# Side-chain swaps in a minibinder against a ferritin/DPS domain protein

The target is a ferritin/DPS domain-containing protein from Streptomycetaceae.

Target sequence: MNSPMAAESGCDLMKRLAKDLKLSIAKTQEHADQVASRIAELEAQANPDQSQISALKQALEVLRKKIEDERASLSELEDVISENC

Starting minibinder sequence: NHVPGLRIMRRKDAIVARFTNKKGEEVSMALFQSKRDPSKFILFIKDKDGASSVTLPASRFDEEFESVLDELGASDDIKAELMKEFREFVEEQ

A model of the two together, with the target as the first chain:
Amino acid sequence: MNSPMAAESGCDLMKRLAKDLKLSIAKTQEHADQVASRIAELEAQANPDQSQISALKQALEVLRKKIEDERASLSELEDVISENC
Amino acid sequence: NHVPGLRIMRRKDAIVARFTNKKGEEVSMALFQSKRDPSKFILFIKDKDGASSVTLPASRFDEEFESVLDELGASDDIKAELMKEFREFVEEQ
């Protein structure tokens, strides 16, 4: 098919979603790493701001849970692609 | 009936769609039943801001999927067609 507007197959769409989710997970991991680094900086201060540290630790926990969940979902999508494409 | 700006592609174990939302932005999605927990469906979404996944319980599929479509800005006719086709897929699983 040579038409530039030819319909994208369901397999092509699922493969593109998997690629995009992998990129999203990588960005979230990078964000989690930055938050972890910021916590370490604050904890090293002579008089650490415990309220700010606590808020960042909560945010880090949310990011890590999101990554764990999305990695599991991505694994299932990759299995669906393998079985249907 | 053709619904402008919407394409739905069904496969045995997945249903996928692409539509143009009310802001003129492309949204892509795919849905399949989780093998790890068959009481749940996993919905993958890509819009202009990124990709994500959401887990939808089968027992509340209609309510939760409609809420997602509203958040994504699906027009009434696109939402109605997506609800119809994705519900049928869920019922077949």

The structures and changes in binding described here are inferred by computation, and none has been measured.

1. The first candidate makes the swaps F44Y and S53T in the starting binder, and predicted binding is much weaker. Binder F44, on strand 4, normally sits against target L21, S73, L74 and L77, while binder S53 only grazes the target. The candidate yields no reliable model of the complex, so its contacts are unknown. Burying a tyrosine hydroxyl among leucines may be costly, but the two swaps cannot be separated.

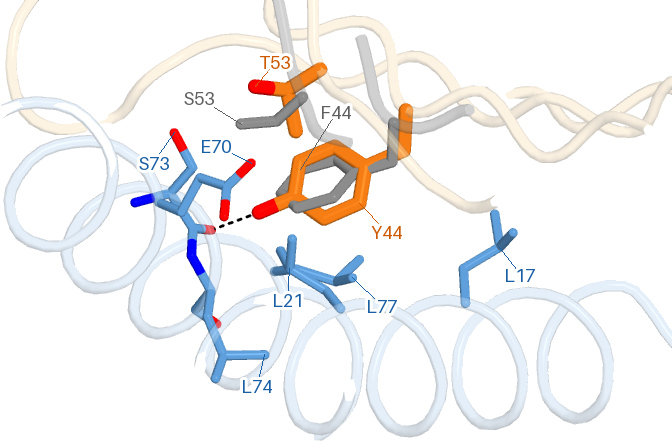
Binder swaps F44Y and S53T near target L21, S73 and L77, with old side chains in gray, new ones in orange and target residues in blue. The close-ups each come from a single predicted structure, whose polar contacts are dashed; the text goes by what most predictions agree on, which may be fewer bonds.

2. With S28Y and A51T, predicted binding is weaker than for the start. Binder Y28 still touches target L13 but lacks the serine's hydrogen bond to target R16. Binder T51 reaches target L21, yet its backbone no longer bonds to target S24. Binder R7 and R18 also lose their links to target E8, suggesting that the added bulk is a poor trade for these polar contacts.

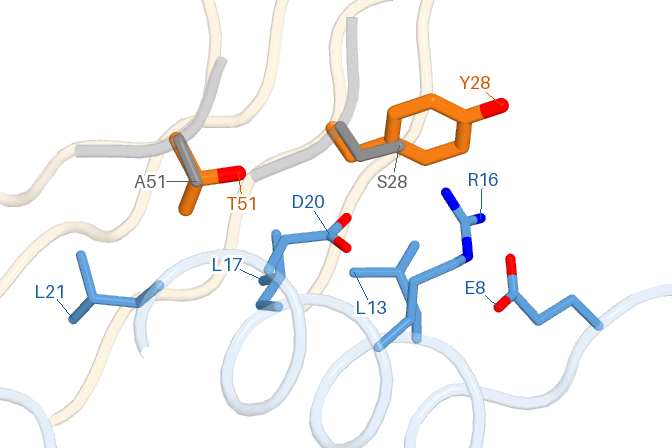
Binder swaps S28Y and A51T with target L13, R16, D20 and L21.

3. Pairing R18W with F44W makes predicted binding much weaker. Tryptophan cannot reproduce the salt bridge between binder R18, on strand 2, and target E8, and it may fit poorly among the target leucines around binder position 44. The binder cannot be placed with confidence, so both explanations are tentative.

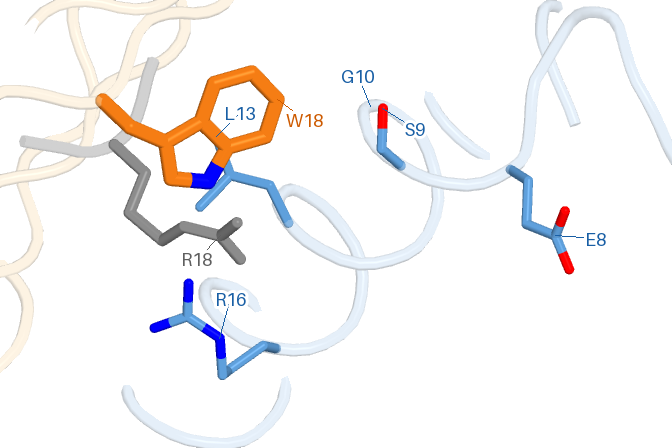
Binder swap R18W beside target E8, L13 and R16.

4. The next candidate carries D13S and F32K, and its predicted binding is stronger. In a binder loop, S13 keeps a hydrogen bond to target N84 while removing a negative charge near target E83. On strand 3, binder K32 gives up the phenylalanine's contact with target L77, but still lies against target E76 and V80 and adds a salt bridge to E76. Lysine plausibly suits this mixed surface because it has a hydrocarbon stem and a charged tip. Binder K35 also gains a salt bridge to target D79, and binder S53 a hydrogen bond to target S73. Either swap could be responsible, and both carry forward in what is now the current lead.

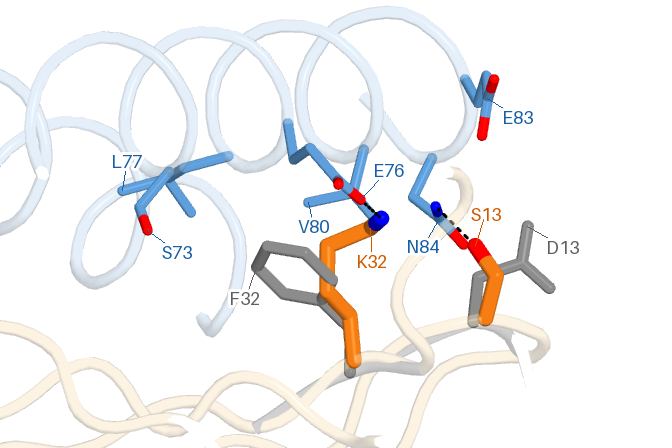
Binder swaps D13S and F32K with target E76, V80, E83 and N84.

5. Adding M9I and F44W to the current lead gives much weaker predicted binding. On strand 1, binder I9 retains contact with target G10 but loses target S9. Binder W44 leaves target L21, reaches target L17 and E76, and hydrogen-bonds to target S73, while binder K32 stops resting against target E76. The larger ring may disturb its neighbors, though the contacts do not clearly explain so large a drop.

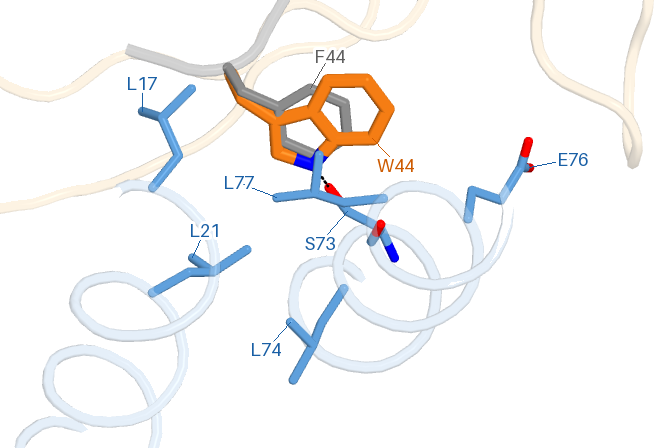
Binder swap F44W among target L17, L21, S73, E76 and L77.

6. R18E and K46L together weaken predicted binding. Binder E18 puts a negative charge near target E8, where arginine forms a salt bridge. On strand 4, binder L46 touches target R16, L17 and D20 but cannot pair with the aspartate's charge as lysine does. The extra nonpolar contact apparently fails to offset the poorer charge matching.

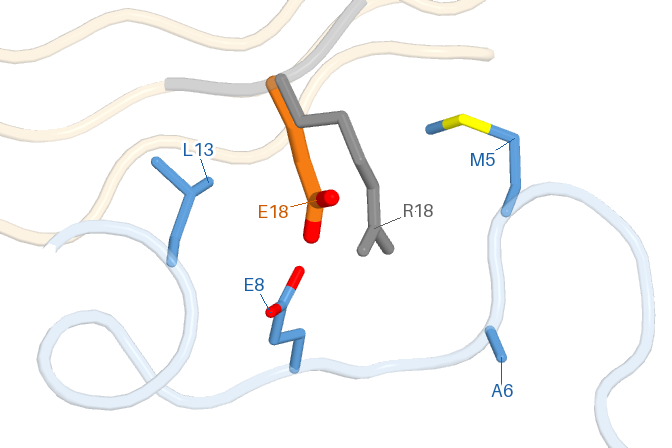
Binder swap R18E near target M5, E8 and L13.

7. After K12N and I45L, predicted binding is about the same. Before and after the swaps, binder loop residue 12 only brushes target N84, and binder residue 45, on strand 4, scarcely reaches target L17. Such marginal positions probably contribute little through their side chains, and the current lead stays.

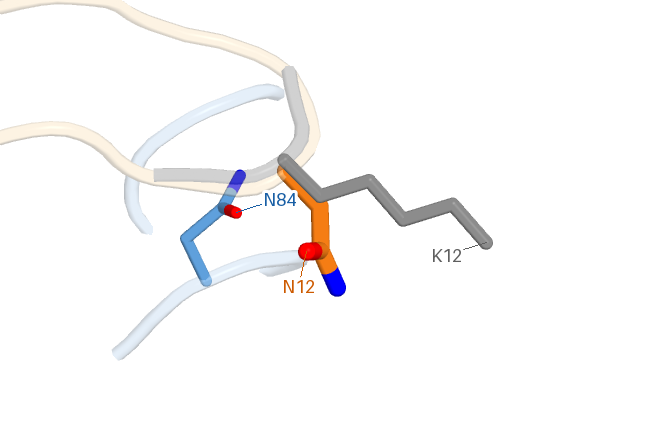
Binder swap K12N next to target N84.

8. Combining M29L with the reversal K32F leaves predicted binding weaker. Binder residue 29, on strand 3, makes only glancing contact with target L13 and L17 in either form. Binder F32 regains target L77 but forfeits the salt bridge to target E76, and the links from binder K35 to target D79 and from binder S53 to target S73 disappear. These losses may matter, but so may an effect of M29L on the binder's own fold.

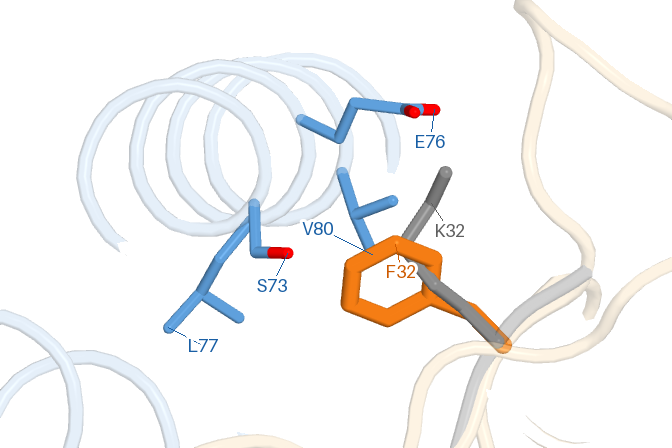
Binder swap K32F with target S73, E76, L77 and V80.

9. For I42L with A51Y, predicted binding is weaker. Binder residue 42, on strand 4, touches target E76 either way. On strand 5, binder Y51 lies against target D20, L21 and S24 but lacks the alanine's backbone hydrogen bond to that serine. Binder F44 loses target L21 and binder S53 loses its bond to target S73, as might happen if the tyrosine wedges this edge of the sheet away.

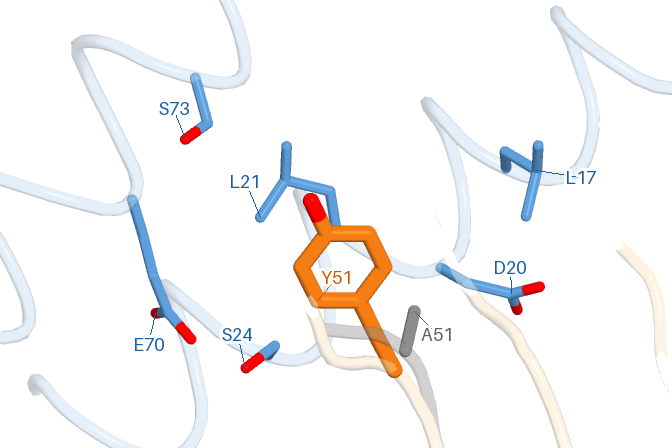
Binder swap A51Y beside target D20, L21 and S24.

10. The loop swaps R11G and A14K lead to much weaker predicted binding. Binder R11 rests against target N84, whereas glycine makes no lasting contact and may loosen the loop. Binder K14 presses against target M14 and V80, which the alanine hardly reaches. Placing a charge on this nonpolar patch could be costly, and a new salt bridge from binder R36 to target E76 does not rescue the candidate.

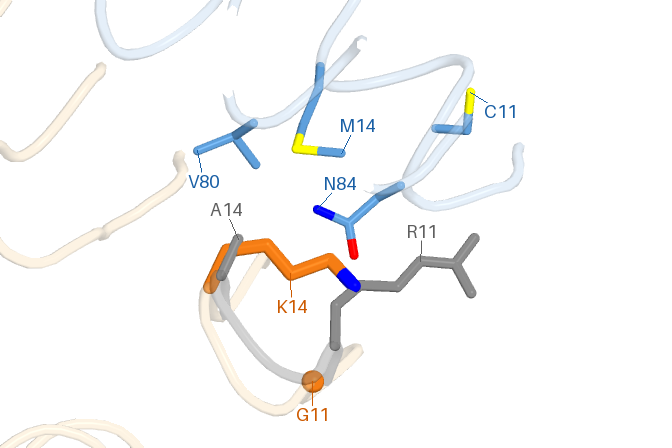
Binder swaps R11G and A14K near target M14, V80 and N84.

11. When M9Q joins A30W, predicted binding is much weaker. In the current lead, binder M9 covers target S9 and G10, and binder A30, on strand 3, lies just within reach of target M14 and L17. Glutamine is more polar than methionine, and tryptophan may need more room than exists. No dependable bound arrangement emerges to test either idea.

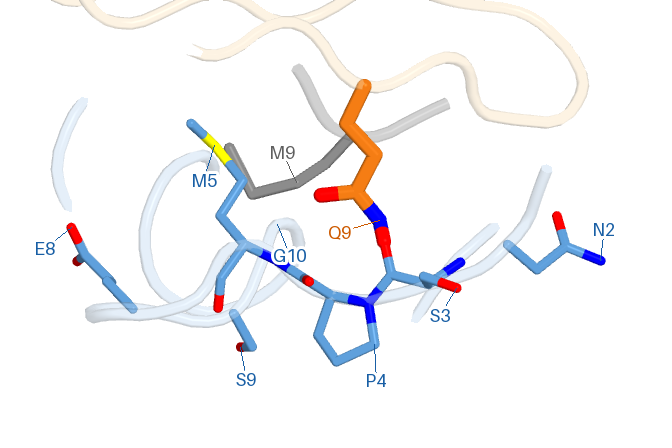
Binder swap M9Q with target E8, S9 and G10.

12. A candidate with K32F and A51S shows essentially unchanged predicted binding and is not kept. Binder F32 again trades the salt bridge with target E76 for contact with target L77. Binder S51 stays against target D20 and L21 but loses the backbone bond to target S24. Added contacts, including binder F44 with target L74, may compensate. The result cautions against blaming K32F alone for candidate 8.

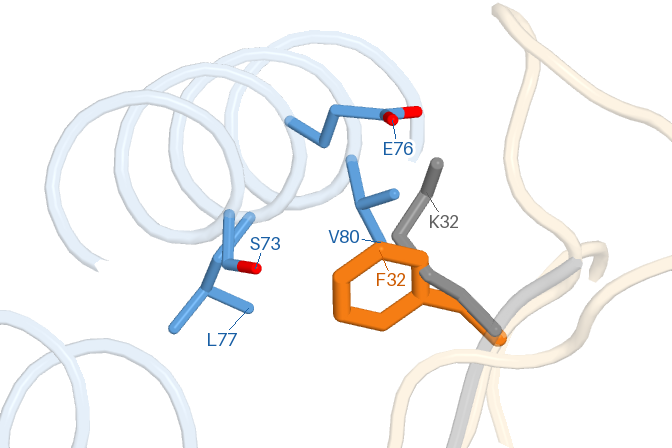
Binder swap K32F facing target E76, L77 and V80.

13. K35M and R36Y, neighbors in a binder loop, make predicted binding much weaker. Binder M35 keeps a backbone hydrogen bond to target E76 and touches target S75 and D79, but the lysine's salt bridges to target D79 and E83 are gone. Binder Y36 makes fuller contact with target E76 than the arginine does. Removing both positive charges beside this acidic stretch of helix probably outweighs the closer fit.

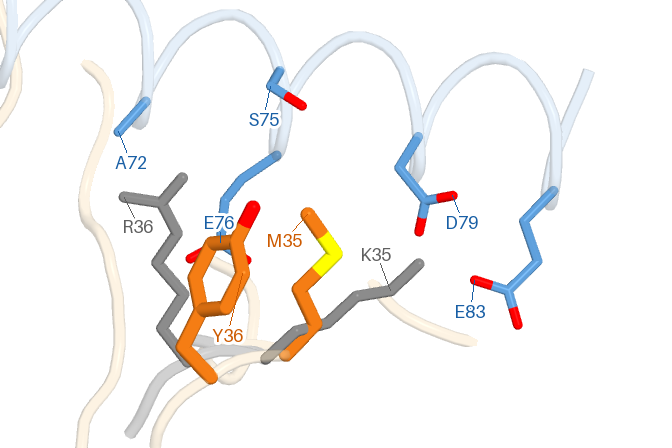
Binder swaps K35M and R36Y along target E76, D79 and E83.

14. With R11L and the reversal S13D, predicted binding becomes stronger. Binder residue 11 shifts from target N84 to target M14, a natural nonpolar partner for leucine. Binder D13 lies against target N84 and hydrogen-bonds to it through side chain and backbone, joined by the backbone of binder K12. The loop seems better seated despite the return of a like charge near target E83, though neither swap is tested alone. This candidate becomes the current lead.

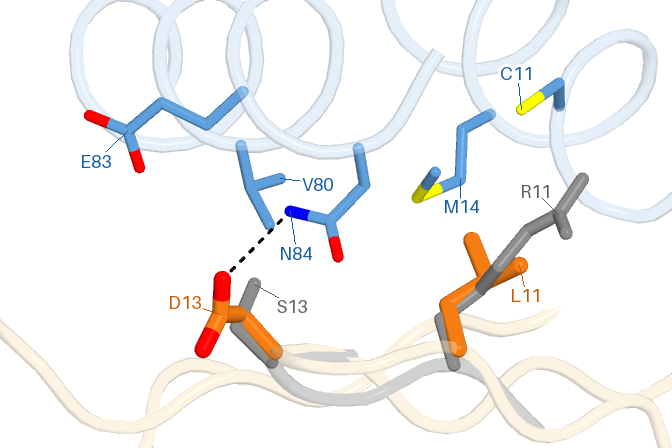
Binder swaps R11L and S13D with target M14, E83 and N84.

15. Introducing R18V and K32F leaves predicted binding about level with the current lead. Binder V18 touches target L13 in place of the arginine's polar links to target M5 and E8, and removes a positive charge near target R16. Binder F32 recovers target L77 at the cost of the salt bridge to target E76, and binder K46 loses its bridge to target D20. Gains and losses may roughly cancel, and neither swap is kept.

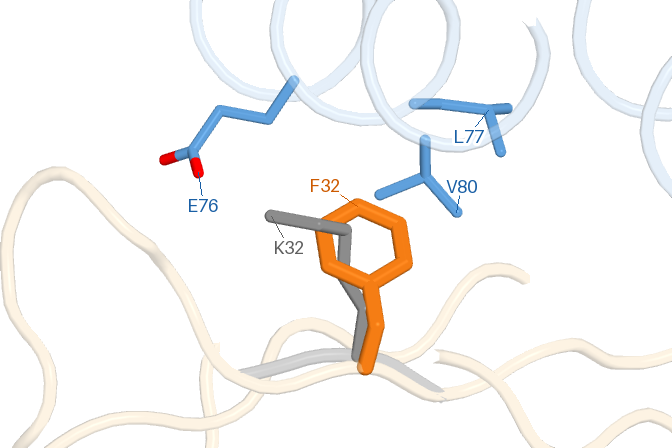
Binder swap K32F beside target E76, L77 and V80.

16. R18V paired with F44I produces no clear change in predicted binding. Binder V18 touches target M5 and L13, while binder E26 gains a salt bridge to target R16. Binder I44 keeps target L21 and L77 and exchanges target S73 for L17, suggesting that a hydrophobic side chain can serve here without an aromatic ring. The current lead is retained.

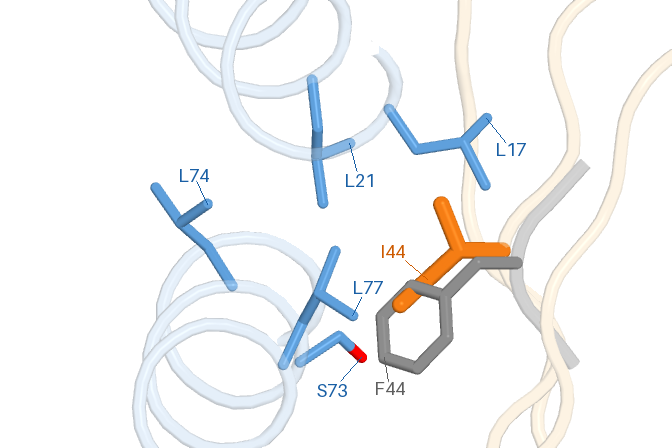
Binder swap F44I among target L17, L21 and L77.

Candidate 14 is the best design overall. It differs from the start only by R11L and F32K, and its predicted binding is much stronger, with a confidently modelled interface.

Final sequence: NHVPGLRIMRLKDAIVARFTNKKGEEVSMALKQSKRDPSKFILFIKDKDGASSVTLPASRFDEEFESVLDELGASDDIKAELMKEFREFVEEQ

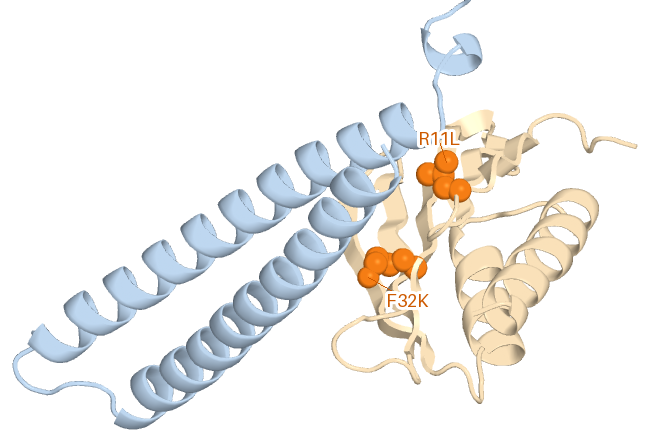
The final complex, with the target in pale blue, the binder in pale orange and the side chains that differ from the start as orange spheres.

Against this target, the predictions favor a sheet that lays moderately sized nonpolar side chains on the target's helices. Binder position 44 takes phenylalanine or isoleucine against target L21 and L77, while binder M9, L11 and V16 cover the patch around target G10, L13 and M14. Positive charge is favored toward the target's acids, with binder K32 and K35 facing target E76 and E83. Binder R18 and K46 likewise pair with target E8 and D20, although valine at 18 and phenylalanine at 32 are tolerated in some combinations. Small residues supply hydrogen bonds at the edges: binder aspartate or serine at 13 to target N84, binder S28 to target R16, binder S53 to target S73, and the backbone of binder A51 to target S24.

The predictions disfavor candidates with tyrosine or tryptophan at binder position 44, added bulk at 28, 30 or 51, an acid at 18, glycine at 11 with lysine at 14, or loss of both charges at 35 and 36. Because the swaps come in pairs, these warnings apply most securely to the combinations tried.